The starting design is a 92-residue helical minibinder that lays its third and fourth helices, and the loop between them, against an S100-A1-like protein from Gouania willdenowi. All structures and binding outcomes here are computed, not measured.

Target sequence: MAHLESIITDMVAMFEEHAKGDGKINKEEFISLIDKEIKNPEIKAKIKNMDLEKAMERMDKNRDGDIDFREFCKCVCFMAKRCYMAKAGKEMD

Starting binder: SKKLKKIIAFILKNEDKFSEEFQDFLEEFKEIVKKADNPKELSEKVVNLAFEFGIFYADELDDEEEDFILKLMYYAENDPKGFYKIAKKEVN

Backbone model:
Amino acid sequence: MAHLESIITDMVAMFEEHAKGDGKINKEEFISLIDKEIKNPEIKAKIKNMDLEKAMERMDKNRDGDIDFREFCKCVCFMAKRCYMAKAGKEMD
Amino acid sequence: SKKLKKIIAFILKNEDKFSEEFQDFLEEFKEIVKKADNPKELSEKVVNLAFEFGIFYADELDDEEEDFILKLMYYAENDPKGFYKIAKKEVN
Repeated sequence: MAHLESIITDMVAMFEEHAKGDGKINKEEFISLIDKEIKNPEIKAKIKNMDLEKAMERMDKNRDGDIDFREFCKCVCFMAKRCYMAKAGKEMD
Repeated sequence: SKKLKKIIAFILKNEDKFSEEFQDFLEEFKEIVKKADNPKELSEKVVNLAFEFGIFYADELDDEEEDFILKLMYYAENDPKGFYKIAKKEVN
């Protein structure tokens, strides 16, 4: 399997392993998933320092607290963009 | 830096033209800047706020708003003293 295809397949499988019967992951399970699957200590520290109670309050205002695959992909993309910016030392223009 | 000053000034000048979610981010950002007593405190709180919004509100933010959050996070992490000085000045 090509390297990019393997990465995408693993991302989908990881989501499916944690999704409930409705095809969604709750925020606590998502945070737990990131904590288990991310080895970079800077990212792990950010997750641990995240104000989960405040984040849950914001979610309650605008949507349910569960994460579908579309939202999961956007979260992963945000983390990838942050990682890319930190490694390259680039400002995102 | 000169770029950071322009970014913060632009965001604050155009605050009412951004999404409600980004305006909520900015309201909290301004409170953090006003209350922070040192560069380390400001950096940690801004980075945590930015990461929280990028993770939990990624679907509500457009690409431009996300880019601003990422840029603020970058400057706060990589030049805390410069970020502190500029943010305190621009937010008043």

On the binder's third helix, Phe51, Ile55 and Phe56 rest on a hydrophobic target surface that includes Phe30, Ile31, Met50, Phe78 and Met79. The fourth helix covers the target's Phe78, Arg82 and Met85. Around the edges, the binder's Glu28, Glu52, Asp59 and Glu77 pair with target lysines and arginines. This design is the first reference, and each variant is built from and compared with the reference of the moment.

With Gly54 to Thr and Leu70 to Ala, the binder is predicted to fall far short of the reference. No reliable pose emerges. In the reference, Gly54 on the third helix just brushes target Phe78, while Leu70 on the fourth lies against target Phe78, Lys81, Arg82 and Met85. Threonine may crowd a close approach and alanine gives up hydrophobic surface, so either could be responsible.

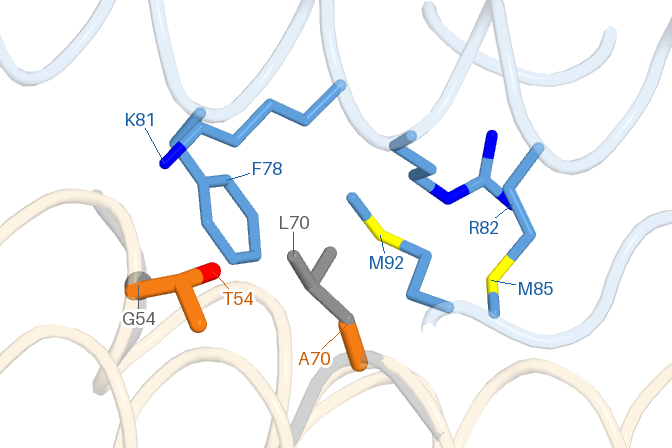
Leu70 to Ala and Gly54 to Thr, overlaid on the earlier pose near target Phe78, Arg82 and Met85, with old side chains gray, new ones orange and target residues blue. Each close-up shows one of several predicted models, with close polar atoms joined by dashes; the text counts only contacts that most of the models share.

Checked in silico, Ile55 to Ser with Tyr75 to Thr looks like a downgrade, and the model cannot place the binder with confidence. Ile55 normally sits among the target's Phe30, Cys75, Phe78 and Met79, where a small hydroxyl side chain would be a poor filler. Threonine is also probably too short to keep the hydrogen bond from Tyr75 to target Glu91.

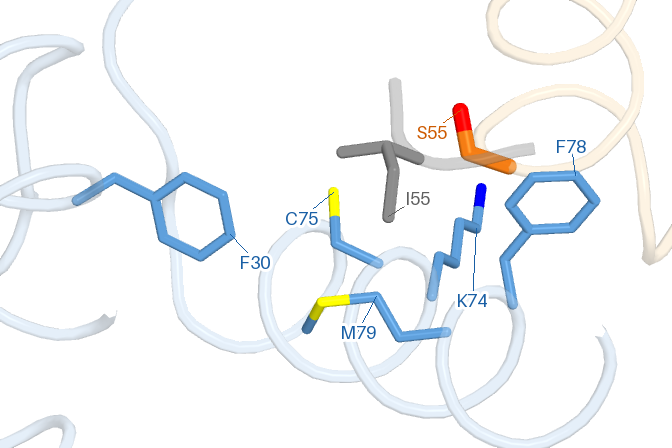
Ile55 to Ser beside target Phe30, Cys75, Phe78 and Met79.

Given Glu21 to Ile and Ala58 to Pro, the binder is expected to bind more readily. Position 21, on the second helix, had no lasting contact, and now rests against target Arg58. In the loop, Pro58 keeps the backbone hydrogen bond to target Lys74 and packs against target Glu71 and Cys75. Proline may steady the loop, though the two contributions cannot be separated. This variant becomes the reference.

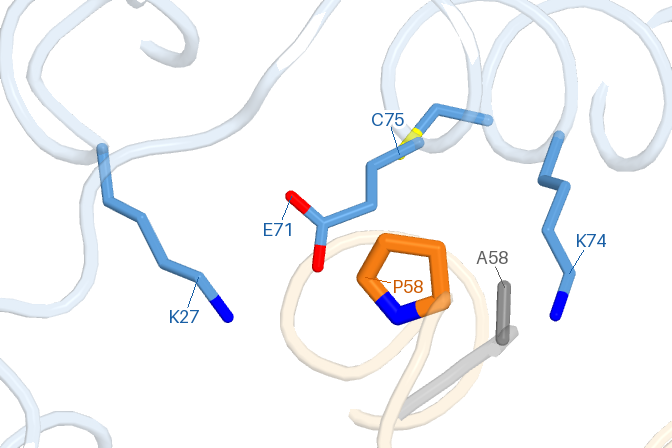
Ala58 to Pro with target Glu71, Lys74 and Cys75.

Under Gly54 to Ala and Glu66 to Tyr, the predicted interface becomes much weaker. There is no dependable pose to inspect. Tyrosine cannot reproduce the salt bridge from Glu66, on the fourth helix, to target Lys81, and even a methyl group at position 54 may be too much beside target Phe78.

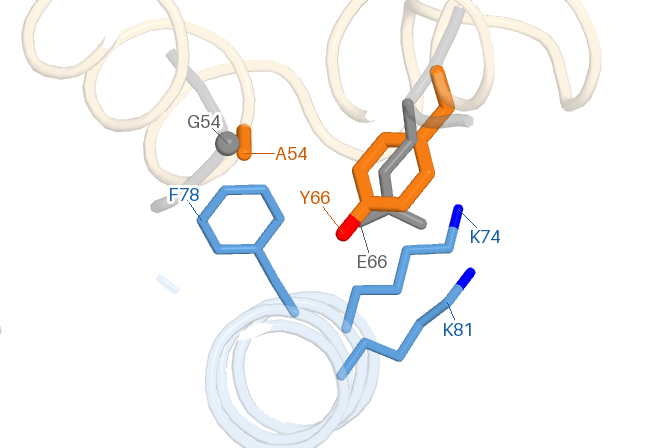
Glu66 to Tyr and Gly54 to Ala near target Lys74, Phe78 and Lys81.

The variant with Glu28 to Asp and Glu52 to Lys is computed to be a far weaker binder. Both glutamates pair with target Arg58 in the reference. The shorter Asp28 keeps that bridge but loses one to target Lys54, while Lys52 loses its bridge and only grazes target Met50 and Lys54. A positive charge probably sits badly on this basic patch.

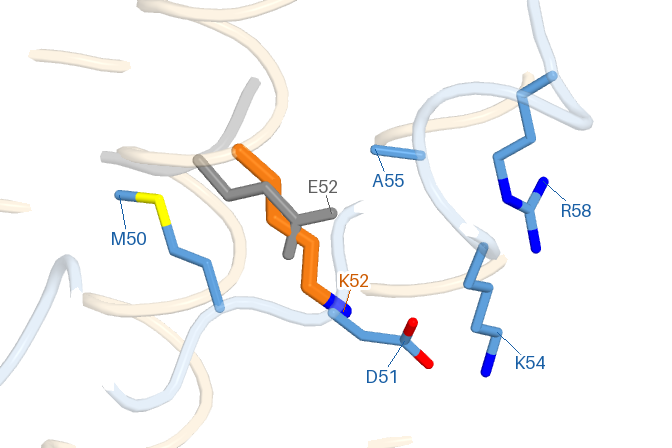
Glu52 to Lys near target Met50, Lys54 and Arg58.

With Asp59 to Glu and Glu60 to Gln, the binder underperforms the reference in the model. Glu59 still leans on target Glu71 but lacks the aspartate's salt bridges to target Arg63 and Arg70. Neutral Gln60 trades bridges to target Lys27 and Arg63 for a hydrogen bond to the backbone of target Asn62. The loop seems to need its negative charge, accurately placed.

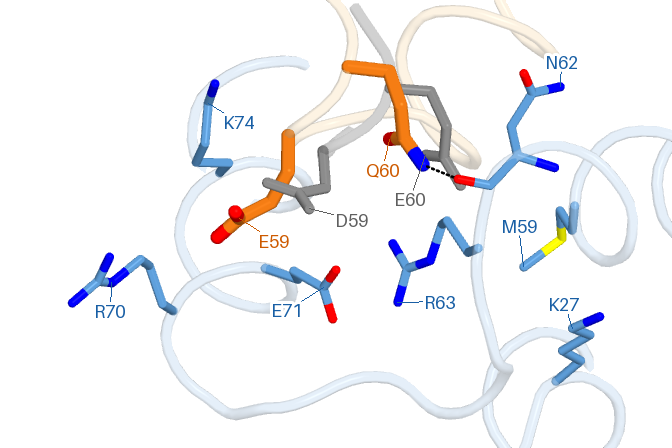
Asp59 to Glu and Glu60 to Gln among target Lys27, Asn62, Arg63, Arg70 and Glu71.

Phe56 to Leu together with Lys85 to Arg looks like a wash in the prediction. Leu56 retains the backbone hydrogen bond to target Lys27 and the contact with target Ile31, but no longer reaches target Leu52, Ala55 or Met56. Position 85, on the fifth helix, stays off the interface. The lost packing costs surprisingly little, and the reference is unchanged.

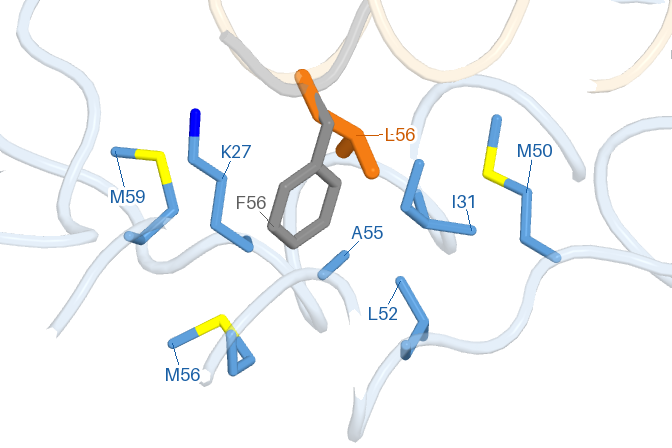
Phe56 to Leu with target Lys27, Ile31, Leu52, Ala55 and Met56.

Carrying Gly54 to Tyr and Tyr57 to Gln, the binder is predicted to bind much less readily. It finds no convincing pose. The loop's Tyr57 had covered target Ala55, Arg58 and Met59, hydrogen bonding to Arg58 and the Ala55 backbone. Glutamine lacks that broad ring, while a ring at position 54 probably has nowhere to go.

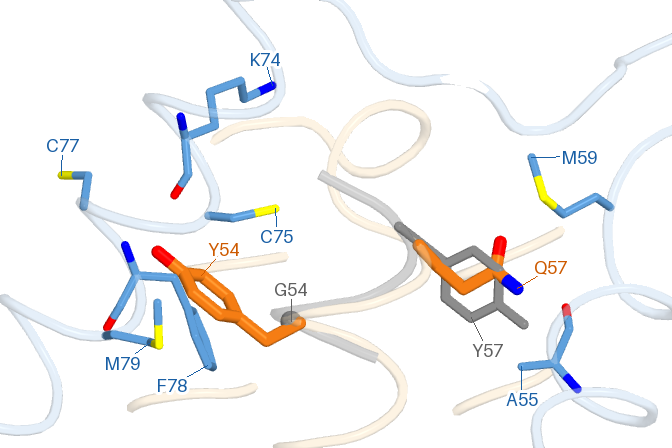
Tyr57 to Gln and Gly54 to Tyr, overlaid on the earlier pose near target Ala55, Met59 and Phe78.

Under Lys3 to His and Gly54 to Val, the modelled interface weakens sharply. The binder again cannot be placed reliably. Mostly neutral histidine would forfeit the salt bridges from Lys3, on the first helix, to Glu91 and Asp93 in the target's tail. The likelier culprit is valine, since every side chain introduced at position 54 so far has accompanied a lost pose.

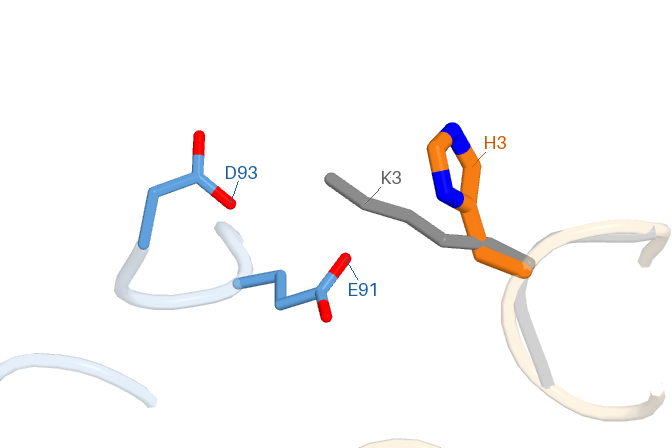
Lys3 to His, overlaid on the earlier pose beside target Glu91 and Asp93.

The Lys35 to Glu and Pro58 to Val variant comes out as the weaker binder in the prediction. Position 35, on the second helix, makes no lasting contact either way. Val58 touches target Lys74 and Cys75 but loses the backbone hydrogen bond to Lys74 and the packing against target Glu71, and nearby Phe56 loses its bond to target Lys27. That is consistent with proline holding the loop in a useful shape.

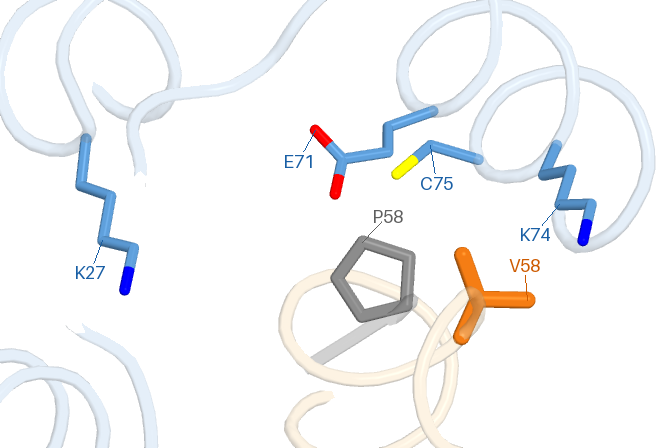
Pro58 to Val with target Lys27, Glu71, Lys74 and Cys75.

Assessed with Gly54 to Thr and Pro58 to Phe, the binder is predicted to do far worse than the reference. No trustworthy pose is available. Phenylalanine removes the loop's proline constraint and adds bulk beside target Glu71 and Cys75, while threonine again puts a branched side chain next to target Phe78.

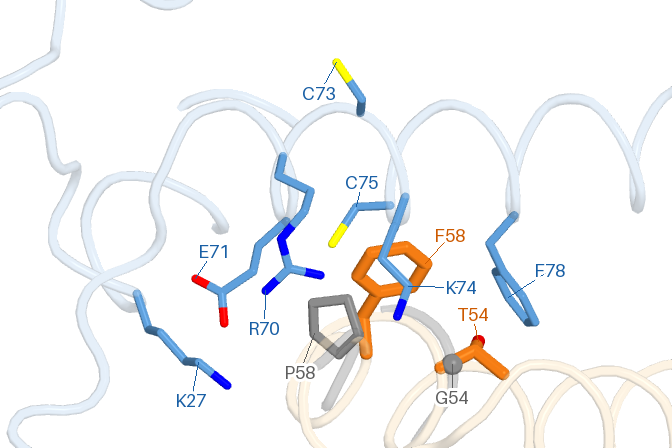
Pro58 to Phe and Gly54 to Thr, overlaid on the earlier pose near target Glu71, Lys74, Cys75 and Phe78.

In silico, Ile69 to Leu with Met73 to Gln looks like an upgrade. Both lie on the fourth helix. Met73 simply lay against target Arg82, whereas Gln73 keeps that contact and adds a hydrogen bond, as suits an amide beside a guanidinium group. Leu69 touches target Phe78 more lightly than isoleucine did, so the new bond is the more obvious explanation, though it is not tested alone. Both replacements pass into the reference.

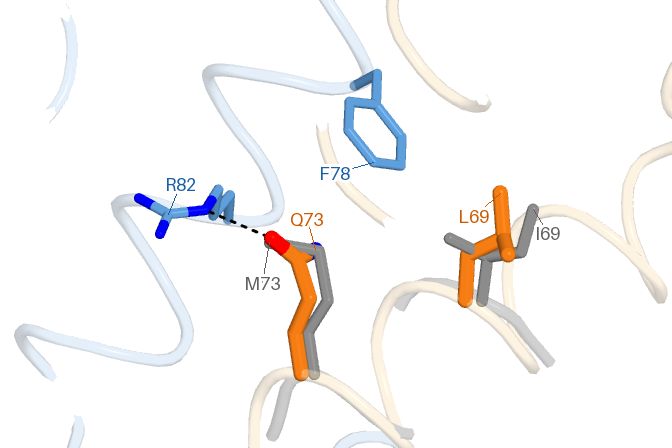
Met73 to Gln and Ile69 to Leu beside target Phe78 and Arg82.

With Glu52 to Thr and Ile55 to Met, the binder is expected to engage the target less readily. Thr52 loses the salt bridge to target Arg58 and only skims target Met50. Met55 still lies against target Phe30, Phe78 and Met79, and exchanges Met50 for Cys75. With that hydrophobic site still occupied, the missing charge seems the more probable cause.

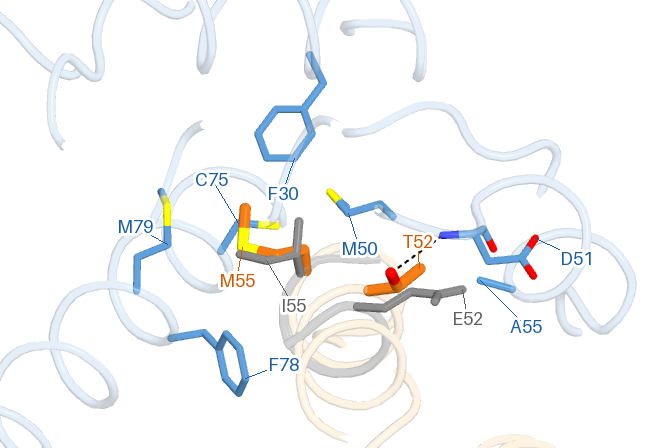
Ile55 to Met and Glu52 to Thr near target Phe30, Met50, Phe78 and Met79.

Under Lys35 to Glu and Val47 to Ser, the predicted interface becomes stronger. On the third helix, Val47 hardly reached target Lys46, but Ser47 hydrogen bonds to it, as does the binder's neighboring Asn48 now. A hydroxyl plausibly suits this lysine better than a methyl does. Glu35 stays off the interface, although an indirect contribution is possible. The reference takes on both replacements.

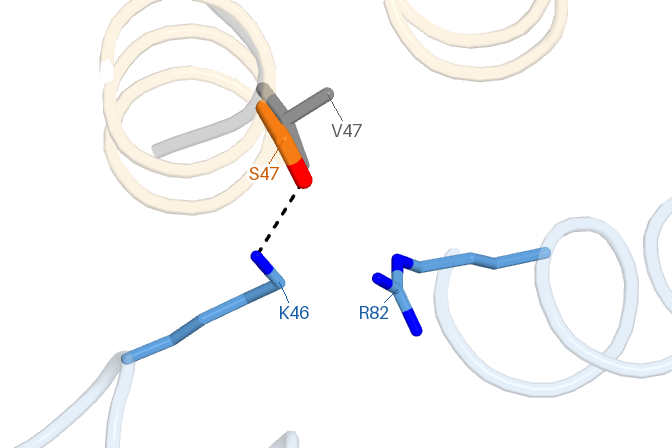
Val47 to Ser with target Lys46 and Arg82.

The variant bearing Tyr57 to Arg and Pro58 to Phe is modelled as a much weaker binder. Arg57 keeps contact with target Met59 and bonds to the backbone of target Arg58, but loses the tyrosine's packing against target Ala55 and Arg58 and brings positive charge to a basic region. Phe58 preserves the proline's contacts, so any cost there may lie in loop shape.

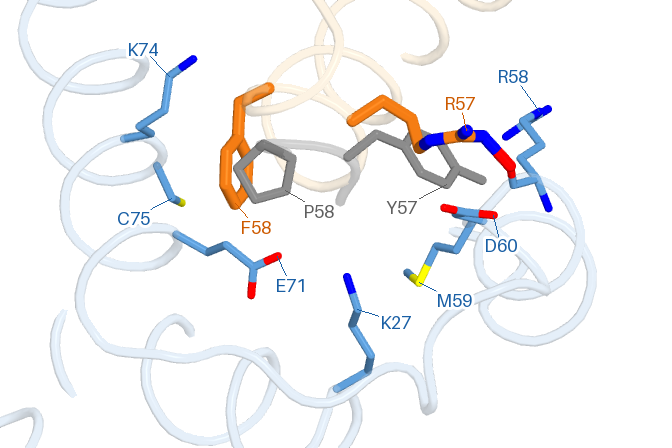
Tyr57 to Arg and Pro58 to Phe near target Arg58, Met59, Glu71 and Lys74.

With Glu52 to Asn and Glu60 to Arg, the binder trails the reference by a wide predicted margin. Asn52 still meets target Met50 but cannot form the salt bridge to target Arg58. Glu60 was only lightly touching target Lys27, Met59 and Arg63, and Arg60 lies against target Asn62 instead. Both replacements remove negative charge facing a positive surface, which probably explains the drop.

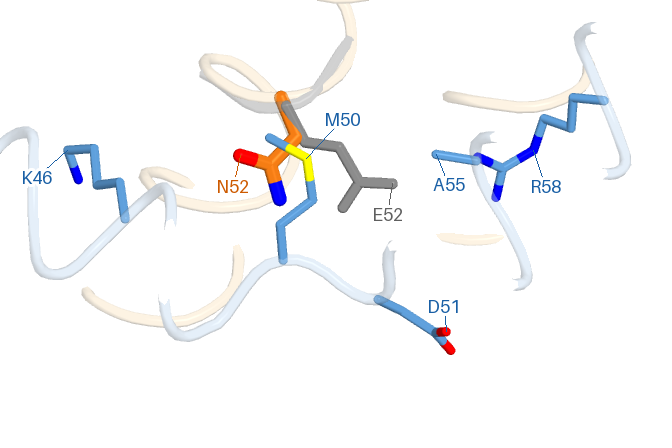
Glu52 to Asn near target Met50, Ala55 and Arg58.

Checked computationally, Glu28 to Tyr with Gln73 to Leu looks like a large downgrade. Tyr28 rests on target Arg58 but gives up the salt bridges to it and to target Lys54. Leu73 packs against target Lys46 and Arg82 without the glutamine's hydrogen bond. At both sites a polar interaction gives way to plain packing, apparently a poor exchange.

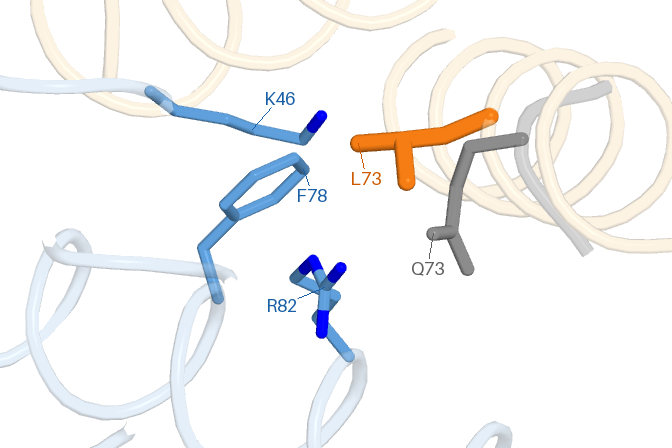
Gln73 to Leu with target Lys46, Phe78 and Arg82.

Given Glu28 to Asp and Tyr74 to Trp, the binder is predicted to bind less readily. Asp28 keeps both salt bridges this time. On the fourth helix, Trp74 retains the tyrosine's contacts with target Met85 and Gly89, extends to target Lys90 and Glu91, and hydrogen bonds to the Lys90 backbone. The binder's Ile21 does leave target Arg58, but the contacts offer no clear explanation.

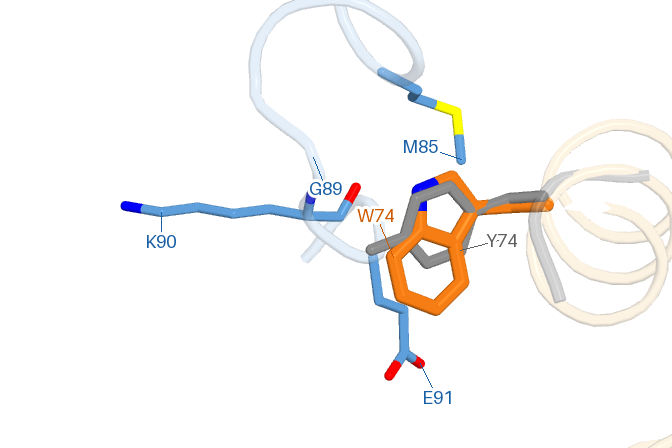
Tyr74 to Trp against target Met85, Gly89, Lys90 and Glu91.

Under Glu52 to Val and Phe56 to Ile, the computed interface becomes weaker. Val52 keeps target Met50 but loses the bridge to target Arg58. Ile56 holds the backbone bond to target Lys27 and touches target Ile31, Met50 and Ala55, while losing target Leu52, Met56 and Met59. Since leucine was tolerated at position 56, suspicion falls mainly on the lost glutamate, though isoleucine's branching could also matter.

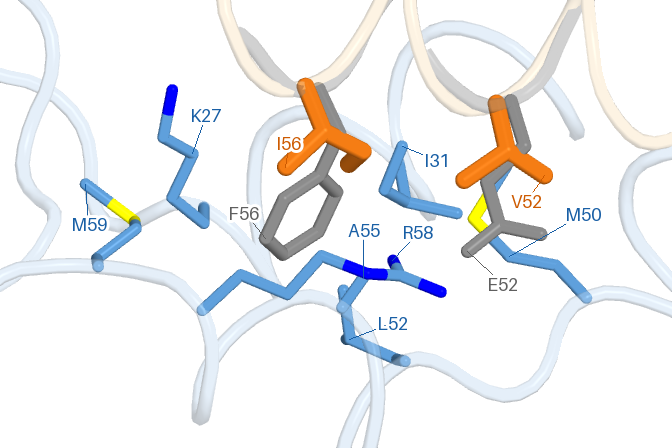
Phe56 to Ile and Glu52 to Val among target Ile31, Met50, Leu52, Arg58 and Met59.

The best design overall combines Glu21 to Ile, Lys35 to Glu, Val47 to Ser, Ala58 to Pro, Ile69 to Leu and Met73 to Gln. Its modelled interface is confident, and it is predicted to bind far better than the starting design.

Final binder: SKKLKKIIAFILKNEDKFSEIFQDFLEEFKEIVKEADNPKELSEKVSNLAFEFGIFYPDELDDEEEDFLLKLQYYAENDPKGFYKIAKKEVN

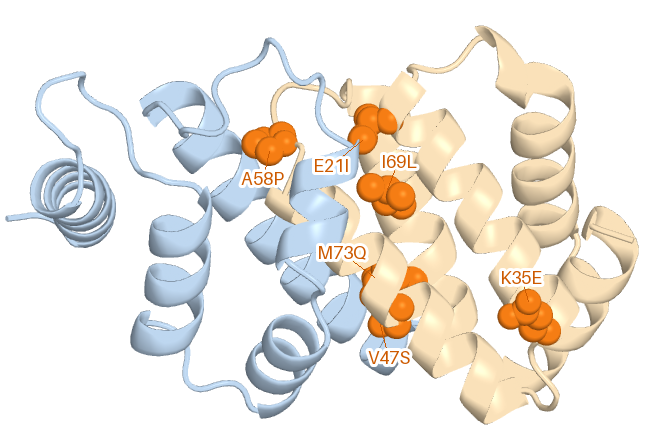
The final complex, with the target pale blue, the binder pale orange and side chains that differ from the start as orange spheres.

For this target, the predictions favor a hydrophobic center with a polar, largely acidic rim. The center is carried by the binder's Phe51, Ile55, Phe56 and Leu70, against a target surface running from Ile31 and Met50 to Phe78, Met79 and Met85. These positions appear to want sizeable nonpolar side chains, with leucine tolerated at 56. Glycine is favored at binder position 54, beside target Phe78, and Tyr57 followed by Pro58 in the loop.

At the rim, the predictions favor binder glutamates at 28 and 52 facing target Lys54 and Arg58, Asp59 facing target Arg63 and Arg70, and an acid at 60. Neutral hydrogen-bonding side chains suit binder positions 47 and 73, with serine meeting target Lys46 and glutamine meeting target Arg82, both of which also pair with the binder's Glu77.

The model disfavors any side chain tried at binder position 54, small residues at 55 or 70, loss of the acid at 52, and positive charge at 52, 57 or 60. Because the replacements all came in pairs, the best-supported lessons are those that recur with different partners, above all keeping the binder's Gly54 and Glu52.